An antibody Fv against ORF117 of Acidianus two-tailed virus

An arginine, set in a loop beside a patch of helix-borne leucines, marks the site considered here on ORF117, an uncharacterized protein of Acidianus two-tailed virus. The binder is an antibody Fv with a heavy and a light chain. All structures and binding effects described, however plausible, are computed rather than measured.

Target sequence: MGVWSVVLYLLNTLIVPFRDERAKFEIERVSAEEAKKIIQMHNSQFVSAIGHSASANALSLLLGVAVPVNRTEVFFNVGDEAIAMALKKRLAEGQVLRTVQELEAVGFDLYYIKRVQ

Starting binder: VH: QVQLVQSGAEVKKPGSSVKVSCKASGYTFTNYYIHWVRQAPGQGLEWIGVIQPYFGFAAYNQKFKGRATITADKSTSTAYMELSSLRSEDTAVYYCARSPLLPEDITDGSVVWGQGTLVTVSS VL: QIQLTQSPSSLSASVGDRVTITCSASSSIDLNYWYQQKPGKAPKAWIYKASNLASGVPSRFSGSGSGTDYTLTISSLQPEDFATYYCQQSNGEIWTFGGGTKVEIK

Structure prediction before any mutation:
Amino acid sequence: MGVWSVVLYLLNTLIVPFRDERAKFEIERVSAEEAKKIIQMHNSQFVSAIGHSASANALSLLLGVAVPVNRTEVFFNVGDEAIAMALKKRLAEGQVLRTVQELEAVGFDLYYIKRVQ
Amino acid sequence: QVQLVQSGAEVKKPGSSVKVSCKASGYTFTNYYIHWVRQAPGQGLEWIGVIQPYFGFAAYNQKFKGRATITADKSTSTAYMELSSLRSEDTAVYYCARSPLLPEDITDGSVVWGQGTLVTVSS
Amino acid sequence: QIQLTQSPSSLSASVGDRVTITCSASSSIDLNYWYQQKPGKAPKAWIYKASNLASGVPSRFSGSGSGTDYTLTISSLQPEDFATYYCQQSNGEIWTFGGGTKVEIK
């Protein structure tokens, strides 16, 4: 019996790389409140895979956690989870999101992703 | 001028509740967290919880979950902390404090404390 | 669930002494503040982001550290430095305080 290990990723895309020949994912749209509960279930432990500072700031504003910029590839193992944010408008070059009002003006969707196979 | 002004001292009996107010001025209320912190006589600072006033989302130190309720009224720029089922060990000075939503915005002026509210719980 | 452990919990020193206070974190953090608190007063931001002195703080104060180990130093203790010092960090909306270090002047 090994130690059970599940990673929670924070993403700014719905692209979910994996190394196996085949994988199955469940994806559902969630509210910010639901996403905060998921983070709390993971004891606020997560891996950022967000390479853009405005997206990292947006998740920090919504979720009450400090989300770092981390330009890395992630590969999902069975049982791994993610919260992904999709902004509804393209940001201008160098645009910064510093307030919740600015984020609401851009608009967003949040998704919970779990690799089930 | 950024300012947090708290309601006055309270004397309460065990088993009752207290609600402390924290009125903010001089800044955009919904752009900052409001934290609640207490300090019992001779003791250190103890974090109770926080509210993000834009959404009304609150989070709590597990020690206080079920007894503490933190709320905010955007129309009056006022945060509230209610503590129920009071005991003598809840006697403390209760502070509200503002903090920035993003760590990059931390400066000497970004955190602001209220003056404190003494709550005394005695028979 | 970050824990901050301050050391020592109290100290007594003479005017002119060099004083060092430590704050150790249970895992790697960015320390947000050192606060100074005098009896009957709210805490005051004294040092922010580990090493930046708040406006009006005398240059005899300094802060340093990274990762899990942070230090507040007073190079030449003065009578007005009698206070309790707290370290503090946040993980987004969650605050954690150290237990405090009470500095008494002989």
């Amino acid at each position: 019996m090994g130690v059970w290990s599940v990673v929670l990723y924070l993403l700014n895309t719905l692209i979910v790389p994996f190394r196996d020949e085949r994988a199955k994912f469940e994806i559902e749209r969630v509210s910010a409140e639901e996403a905060k509960k998921i983070i709390q279930m993971h004891n606020s432990q997560f891996v950022s895979a967000i390479g853009h500072s405005a997206s990292a700031n947006a998740l920090s504003l919504l979720l009450g956690v400090a989300v770092p910029v981390n330009r890395t590839e992630v590969f999902f193992n069975v049982g791994d989870e993610a919260i992904a944010m999709a902004l509804k408008k393209r940001l201008a070059e160098g645009q910064v999101l510093r307030t919740v009002q600015e984020l609401e003006a851009v608009g967003f969707d949040l998704y919970y992703i779990k690799r089930v196979q | 001028q950024v300012q947090l002004v708290q309601s006055g001292a309270e004397v309460k009996k065990p088993g009752s509740s207290v609600k402390v107010s924290c009125k903010a001025s001089g800044y955009t209320f919904t752009n900052y967290y409001i934290h609640w912190v207490r300090q019992a006589p001779g003791q250190g600072l103890e974090w109770i919880g926080v509210i993000q006033p834009y959404f009304g989302f609150a989070a709590y130190n597990q020690k206080f979950k079920g007894r503490a309720t933190i709320t905010a009224d955007k129309s009056t720029s006022t945060a509230y902390m209610e503590l129920s089922s009071l005991r003598s060990e809840d006697t403390a000075v209760y502070y509200c404090a503002r903090s920035p939503l993003l760590p990059e915005d931390i400066t000497d002026g970004s955190v602001v404390w209220g003056q404190g509210t003494l709550v005394t719980v005695s028979s | 669930q970050i824990q901050l452990t301050q050391s020592p919990s109290s100290l007594s020193a003479s005017v002119g002494d060099r004083v060092t206070i430590t704050c150790s974190a249970s895992s790697s953090i960015d320390l947000n503040y050192w606060y100074q608190q005098k009896p009957g007063k709210a805490p005051k931001a004294w040092i922010y982001k580990a090493s930046n002195l708040a406006s009006g703080v005398p240059s005899r104060f300094s802060g340093s550290g990274s990762g899990t180990d942070y230090t507040l130093t007073i190079s030449s203790l003065q009578p007005e430095d009698f206070a309790t010092y707290y370290c503090q960090q946040s993980n987004g909306e969650i605050w954690t305080f150290g237990g405090g270090t009470k500095v008494e002047i002989k």

Residues are numbered sequentially along each chain, not by an antibody scheme. In the starting model, CDR-H3 lays heavy Leu101 and Leu102 against target Leu61, while heavy Glu104 and Asp105 form salt bridges with the loop arginine, target Arg98. CDR-H2 presents the rings of heavy Tyr54, Phe55 and Phe57 to the target's helices, and heavy Asn31 of CDR-H1 rests on target Thr99. The light chain engages the target through its Glu93, in CDR-L3.

The predicted affinity conferred by heavy L102N falls far short of that of the starting binder, which remains the running best. Heavy Leu102 lies against target Asn57, Leu61 and Arg98, whereas the asparagine design cannot be placed on the target with confidence. Asparagine is close to leucine in size but polar, so it is probably a poor partner for the target leucine and the aliphatic stem of the arginine.

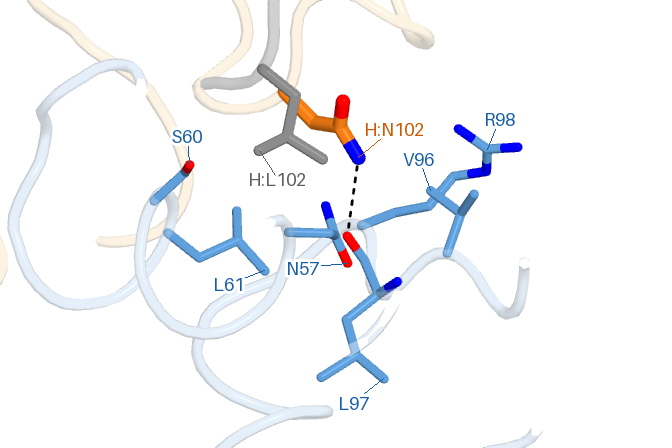
Heavy L102N, with the old side chain in gray, the new one in orange, and target Asn57, Ser60, Leu61, Val96, Leu97 and Arg98 in blue. Dashes in these pictures mark polar contacts in a single prediction; the text counts only contacts that most of the models share.

If the binder is edited by heavy F55L, it is expected to bind the target more strongly, and this design becomes the running best. Leucine touches target Leu62 and Val100, just as phenylalanine does. Elsewhere, heavy Tyr54 gains a hydrogen bond to target Glu104, and heavy Glu104 loses its salt bridge with target Arg98. The smaller side chain may let the loop settle differently, but its own contacts do not explain the gain.

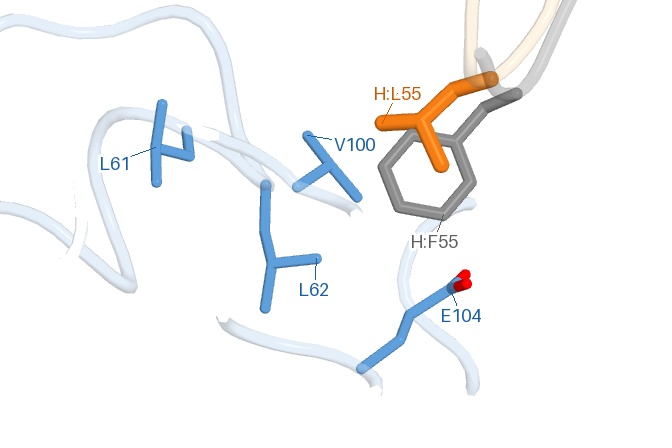
Heavy F55L with target Leu61, Leu62, Val100 and Glu104.

Heavy L102N, now made on the F55L background, yields a binder predicted to grip the target far less firmly than the running best. The leucine's contacts with target Asn57, Leu61 and Arg98 again give way to an uncertain binding mode. The change in CDR-H2 apparently cannot make up for lost nonpolar packing in CDR-H3, and the leucine stays.

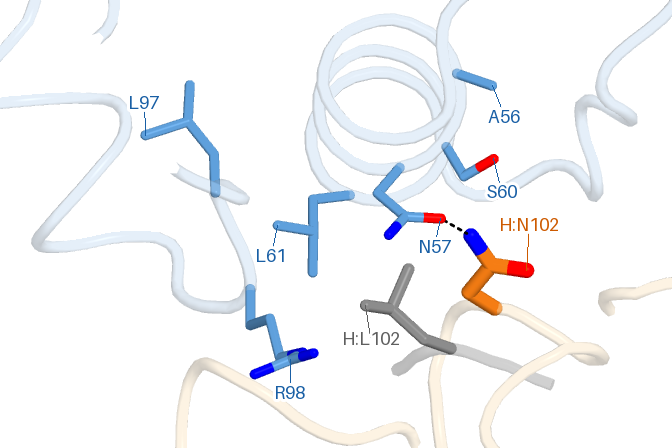
Heavy L102N with target Ala56, Asn57, Ser60, Leu61, Leu97 and Arg98.

Under heavy Y54M, the computed affinity moves sharply downward, and the swap is dropped. Heavy Tyr54 rests against target Val100, Gln101 and Glu104 and hydrogen-bonds to that glutamate. With methionine, no reliable arrangement of the complex emerges. Methionine is hydrophobic but has neither a flat ring nor a hydroxyl, which suggests that nonpolar bulk alone is not enough on this helix.

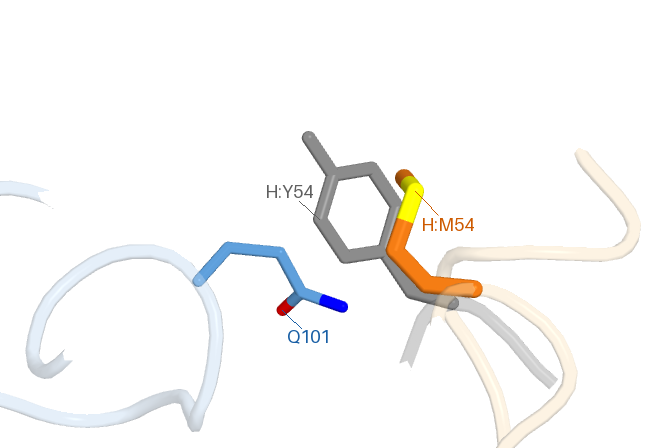
Heavy Y54M with target Gln101, the old binder superimposed on the new pose.

Following heavy E104S, the modelled complex shows what is probably impaired binding, so the glutamate is retained. Heavy Glu104 hydrogen-bonds to target Asn57, while serine makes no lasting contact with the target, presumably because it is too short. Neighboring heavy Asp105 gains packing against target Arg98, which does not seem to compensate.

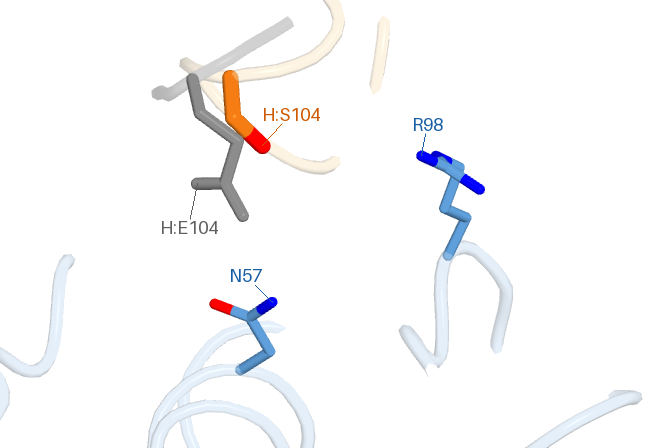
Heavy E104S with target Asn57 and Arg98.

The affinity predicted for light N91I trails that of the running best by a wide margin. Light Asn91 only grazes target Ser44, Gly64, Val65 and Ala66, yet the isoleucine design has no well-defined position on the target. Such faint contacts do not explain the loss, although a branched nonpolar residue might disturb the shape of CDR-L3. The asparagine is kept.

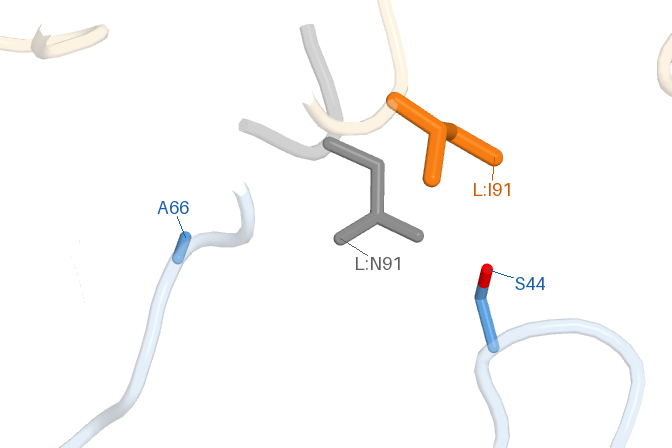
Light N91I with target Ser44 and Ala66.

If the binder carries light E93V, it is expected to bind much less strongly, and the running best stands. Light Glu93 forms a salt bridge with target Lys36 and lies against target Gly64, to which it is also joined by a hydrogen bond between backbones. The valine design gives no dependable model of the complex. Valine cannot pair with the lysine, and its branching close to the main chain may also hinder the backbone bond.

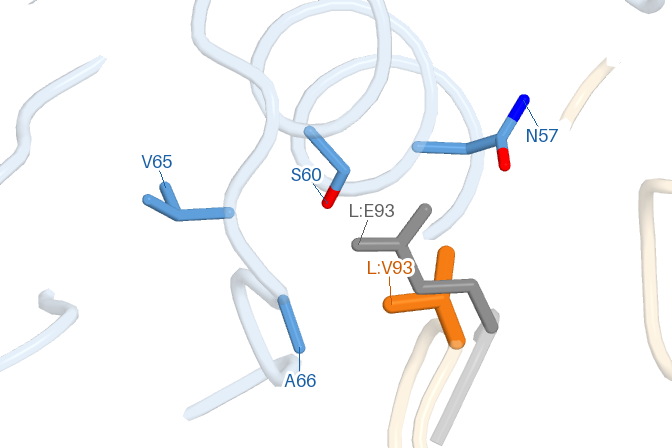
Light E93V with target Asn57, Ser60, Val65 and Ala66, the old binder overlaid on the new pose.

Heavy Y54K yields a binder that, in the prediction, holds the target far less firmly than the running best. The tyrosine's packing along target Val100, Gln101 and Glu104, and its hydrogen bond, are exchanged for a placement too uncertain to interpret. Lysine could in principle pair with target Glu104, but like methionine it is flexible and has no ring. The two swaps together suggest that the tyrosine's shape matters, perhaps along with its hydroxyl, and it remains in place.

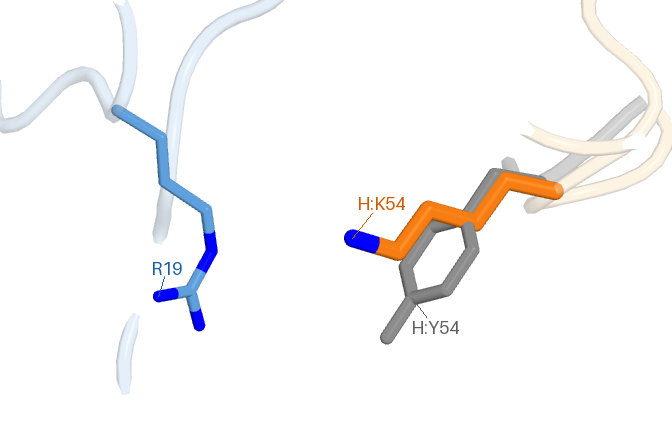
Heavy Y54K with target Arg19, the old binder superimposed on the new pose.

Under light G92Y, the predicted affinity moves upward, and the swap joins heavy F55L in the running best. Glycine merely brushes target Gly64, Val65 and Ala66, whereas tyrosine lies against this stretch and reaches target Ser60. Elsewhere, heavy Ala58 gains a backbone hydrogen bond to target Gln40, while heavy Leu102 and Glu104 both lose contact with target Asn57. The broad ring probably covers enough open loop surface to help outweigh those losses.

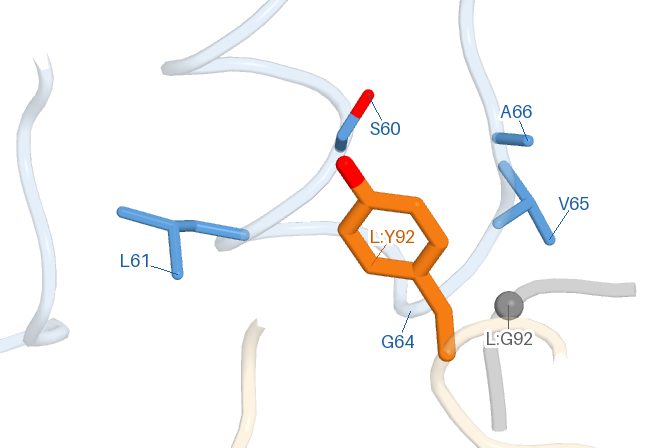
Light G92Y with target Ser60, Leu61, Gly64, Val65 and Ala66.

Following light E93V, this time next to light Tyr92, the complex shows severely impaired binding in the computation. The swap again removes the side chain that pairs with target Lys36, at a position that also holds target Gly64, and again the binder's placement is unresolved. The adjacent tyrosine does not appear to substitute for this anchor, so the glutamate is carried forward.

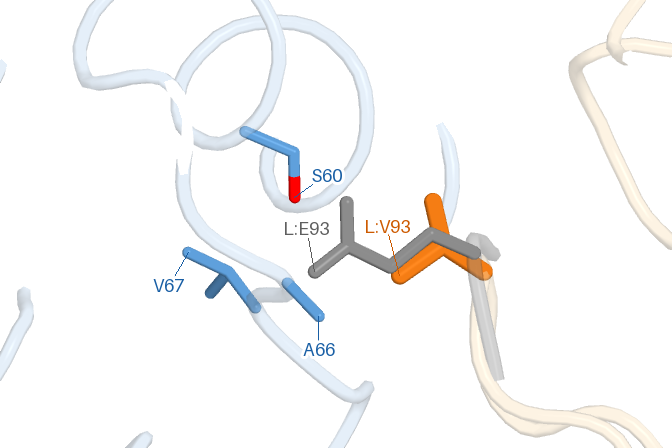
Light E93V with target Ser60, Ala66 and Val67, the old binder overlaid on the new pose.

The modelled affinity conferred by heavy F57D lies far below that of the running best, and the swap is discarded. Heavy Phe57 covers target Ala32, Glu33 and Lys36, while aspartate keeps only the lysine, with which it forms a salt bridge. Heavy Thr30 and Asn31 gain hydrogen bonds to target Gln101, as does heavy Lys65 to target Gln40, but those from heavy Tyr54 to target Glu104 and from heavy Ala58 to target Gln40 disappear. The new polar contacts seem a poor exchange for the ring's packing, and nearby target Glu33 may repel the added charge.

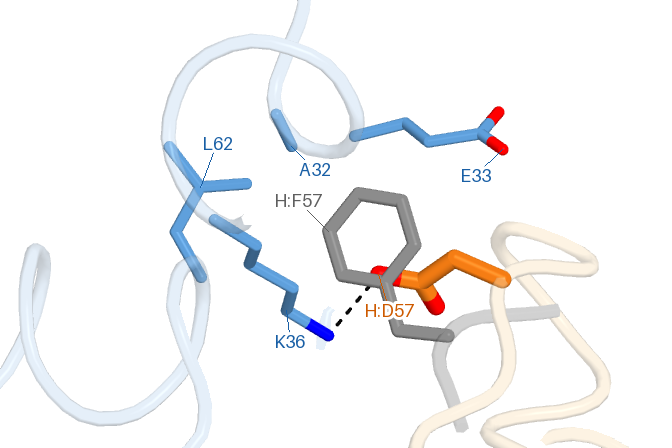
Heavy F57D with target Ala32, Glu33, Lys36 and Leu62.

If the binder is edited by light Y92K, it is predicted to bind far less strongly, so the tyrosine stays. Light Tyr92 spreads over target Ser60, Gly64, Val65 and Ala66, but the lysine design finds no convincing fit. Because glycine is tolerated here, loss of the ring is unlikely to be the whole cause. Lysine probably adds a penalty by bringing a charge to an uncharged patch.

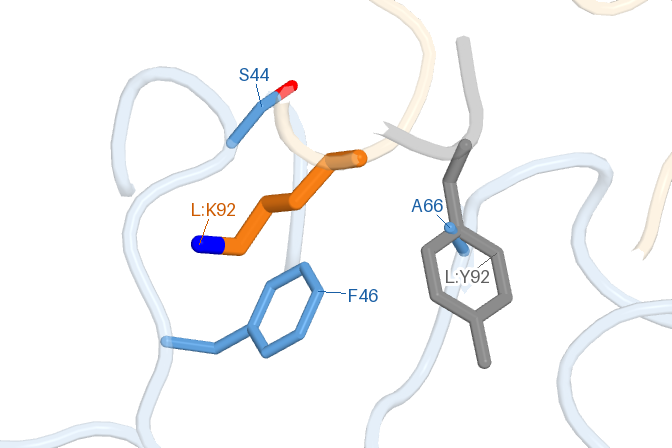
Light Y92K with target Ser44, Phe46 and Ala66, the old binder superimposed on the new pose.

Heavy L55Y yields a binder expected to grip the target more firmly than the running best, which it replaces. By this stage heavy Leu55 rests only on target Val100. Tyrosine keeps that contact, extends to target Ala32 and Leu62, and hydrogen-bonds to target Glu104, while heavy Tyr54 loses its own bond to that residue. Since phenylalanine fares worse than leucine here, the hydroxyl is a likelier source of the gain than the ring alone, although the two comparisons are made on different backgrounds.

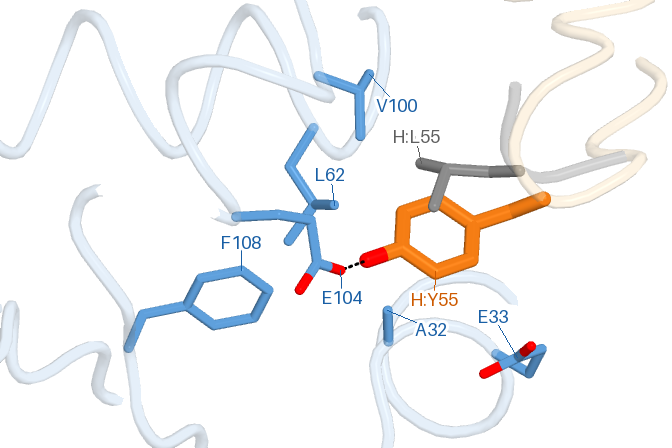
Heavy L55Y with target Ala32, Glu33, Leu62, Val100, Glu104 and Phe108.

Under heavy F57T, the computed affinity moves downward, and the phenylalanine is retained. Threonine still meets target Glu33 and Lys36 but no longer reaches target Ala32. Nearby, heavy Tyr55 trades packing on target Val100 for packing on target Glu104, and heavy Tyr54 leaves target Gln101, which gains a hydrogen bond with heavy Thr30. As with aspartate, a small side chain seems unable to cover this helix as the ring does.

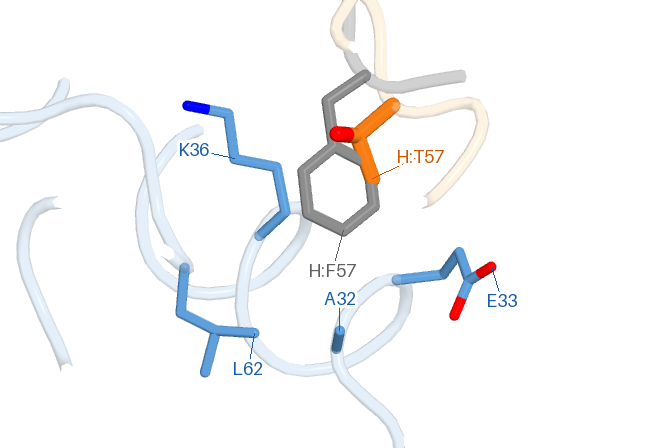
Heavy F57T with target Ala32, Glu33, Lys36 and Leu62.

The best design overall is heavy F55Y/light G92Y, with the heavy swap reached by way of leucine. It is predicted to bind far better than the starting binder, and its interface is modelled with confidence.

Final binder: VH: QVQLVQSGAEVKKPGSSVKVSCKASGYTFTNYYIHWVRQAPGQGLEWIGVIQPYYGFAAYNQKFKGRATITADKSTSTAYMELSSLRSEDTAVYYCARSPLLPEDITDGSVVWGQGTLVTVSS VL: QIQLTQSPSSLSASVGDRVTITCSASSSIDLNYWYQQKPGKAPKAWIYKASNLASGVPSRFSGSGSGTDYTLTISSLQPEDFATYYCQQSNYEIWTFGGGTKVEIK

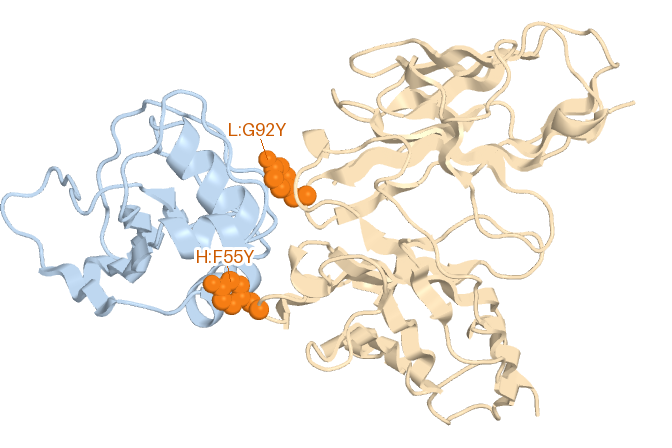
The whole final complex, with the target in pale blue, the binder in pale orange, and the side chains of heavy F55Y/light G92Y as orange spheres.

Against this target, the predictions favor broad aromatic and aliphatic packing supported by well-placed acidic residues. In CDR-H2 they favor heavy Tyr54 along target Val100, Gln101 and Glu104, heavy Phe57 across target Ala32, Glu33 and Lys36, and heavy Tyr55, which combines nonpolar packing with a hydrogen bond to target Glu104. In CDR-H3 they favor the nonpolar heavy Leu102 against target Leu61 and Arg98. Heavy Asn31, Leu101 and Asp105 also sit in the interface but are untested, and the preference for heavy Glu104 is tentative. In CDR-L3 they favor the ring of light Tyr92 over target Gly64 to Ala66, and the acidic light Glu93 facing target Lys36. They disfavor replacing heavy Tyr54 with a flexible chain, putting small or polar residues at heavy positions 57 and 102, placing a positive charge at light position 92, and introducing branched nonpolar residues at light positions 91 and 93.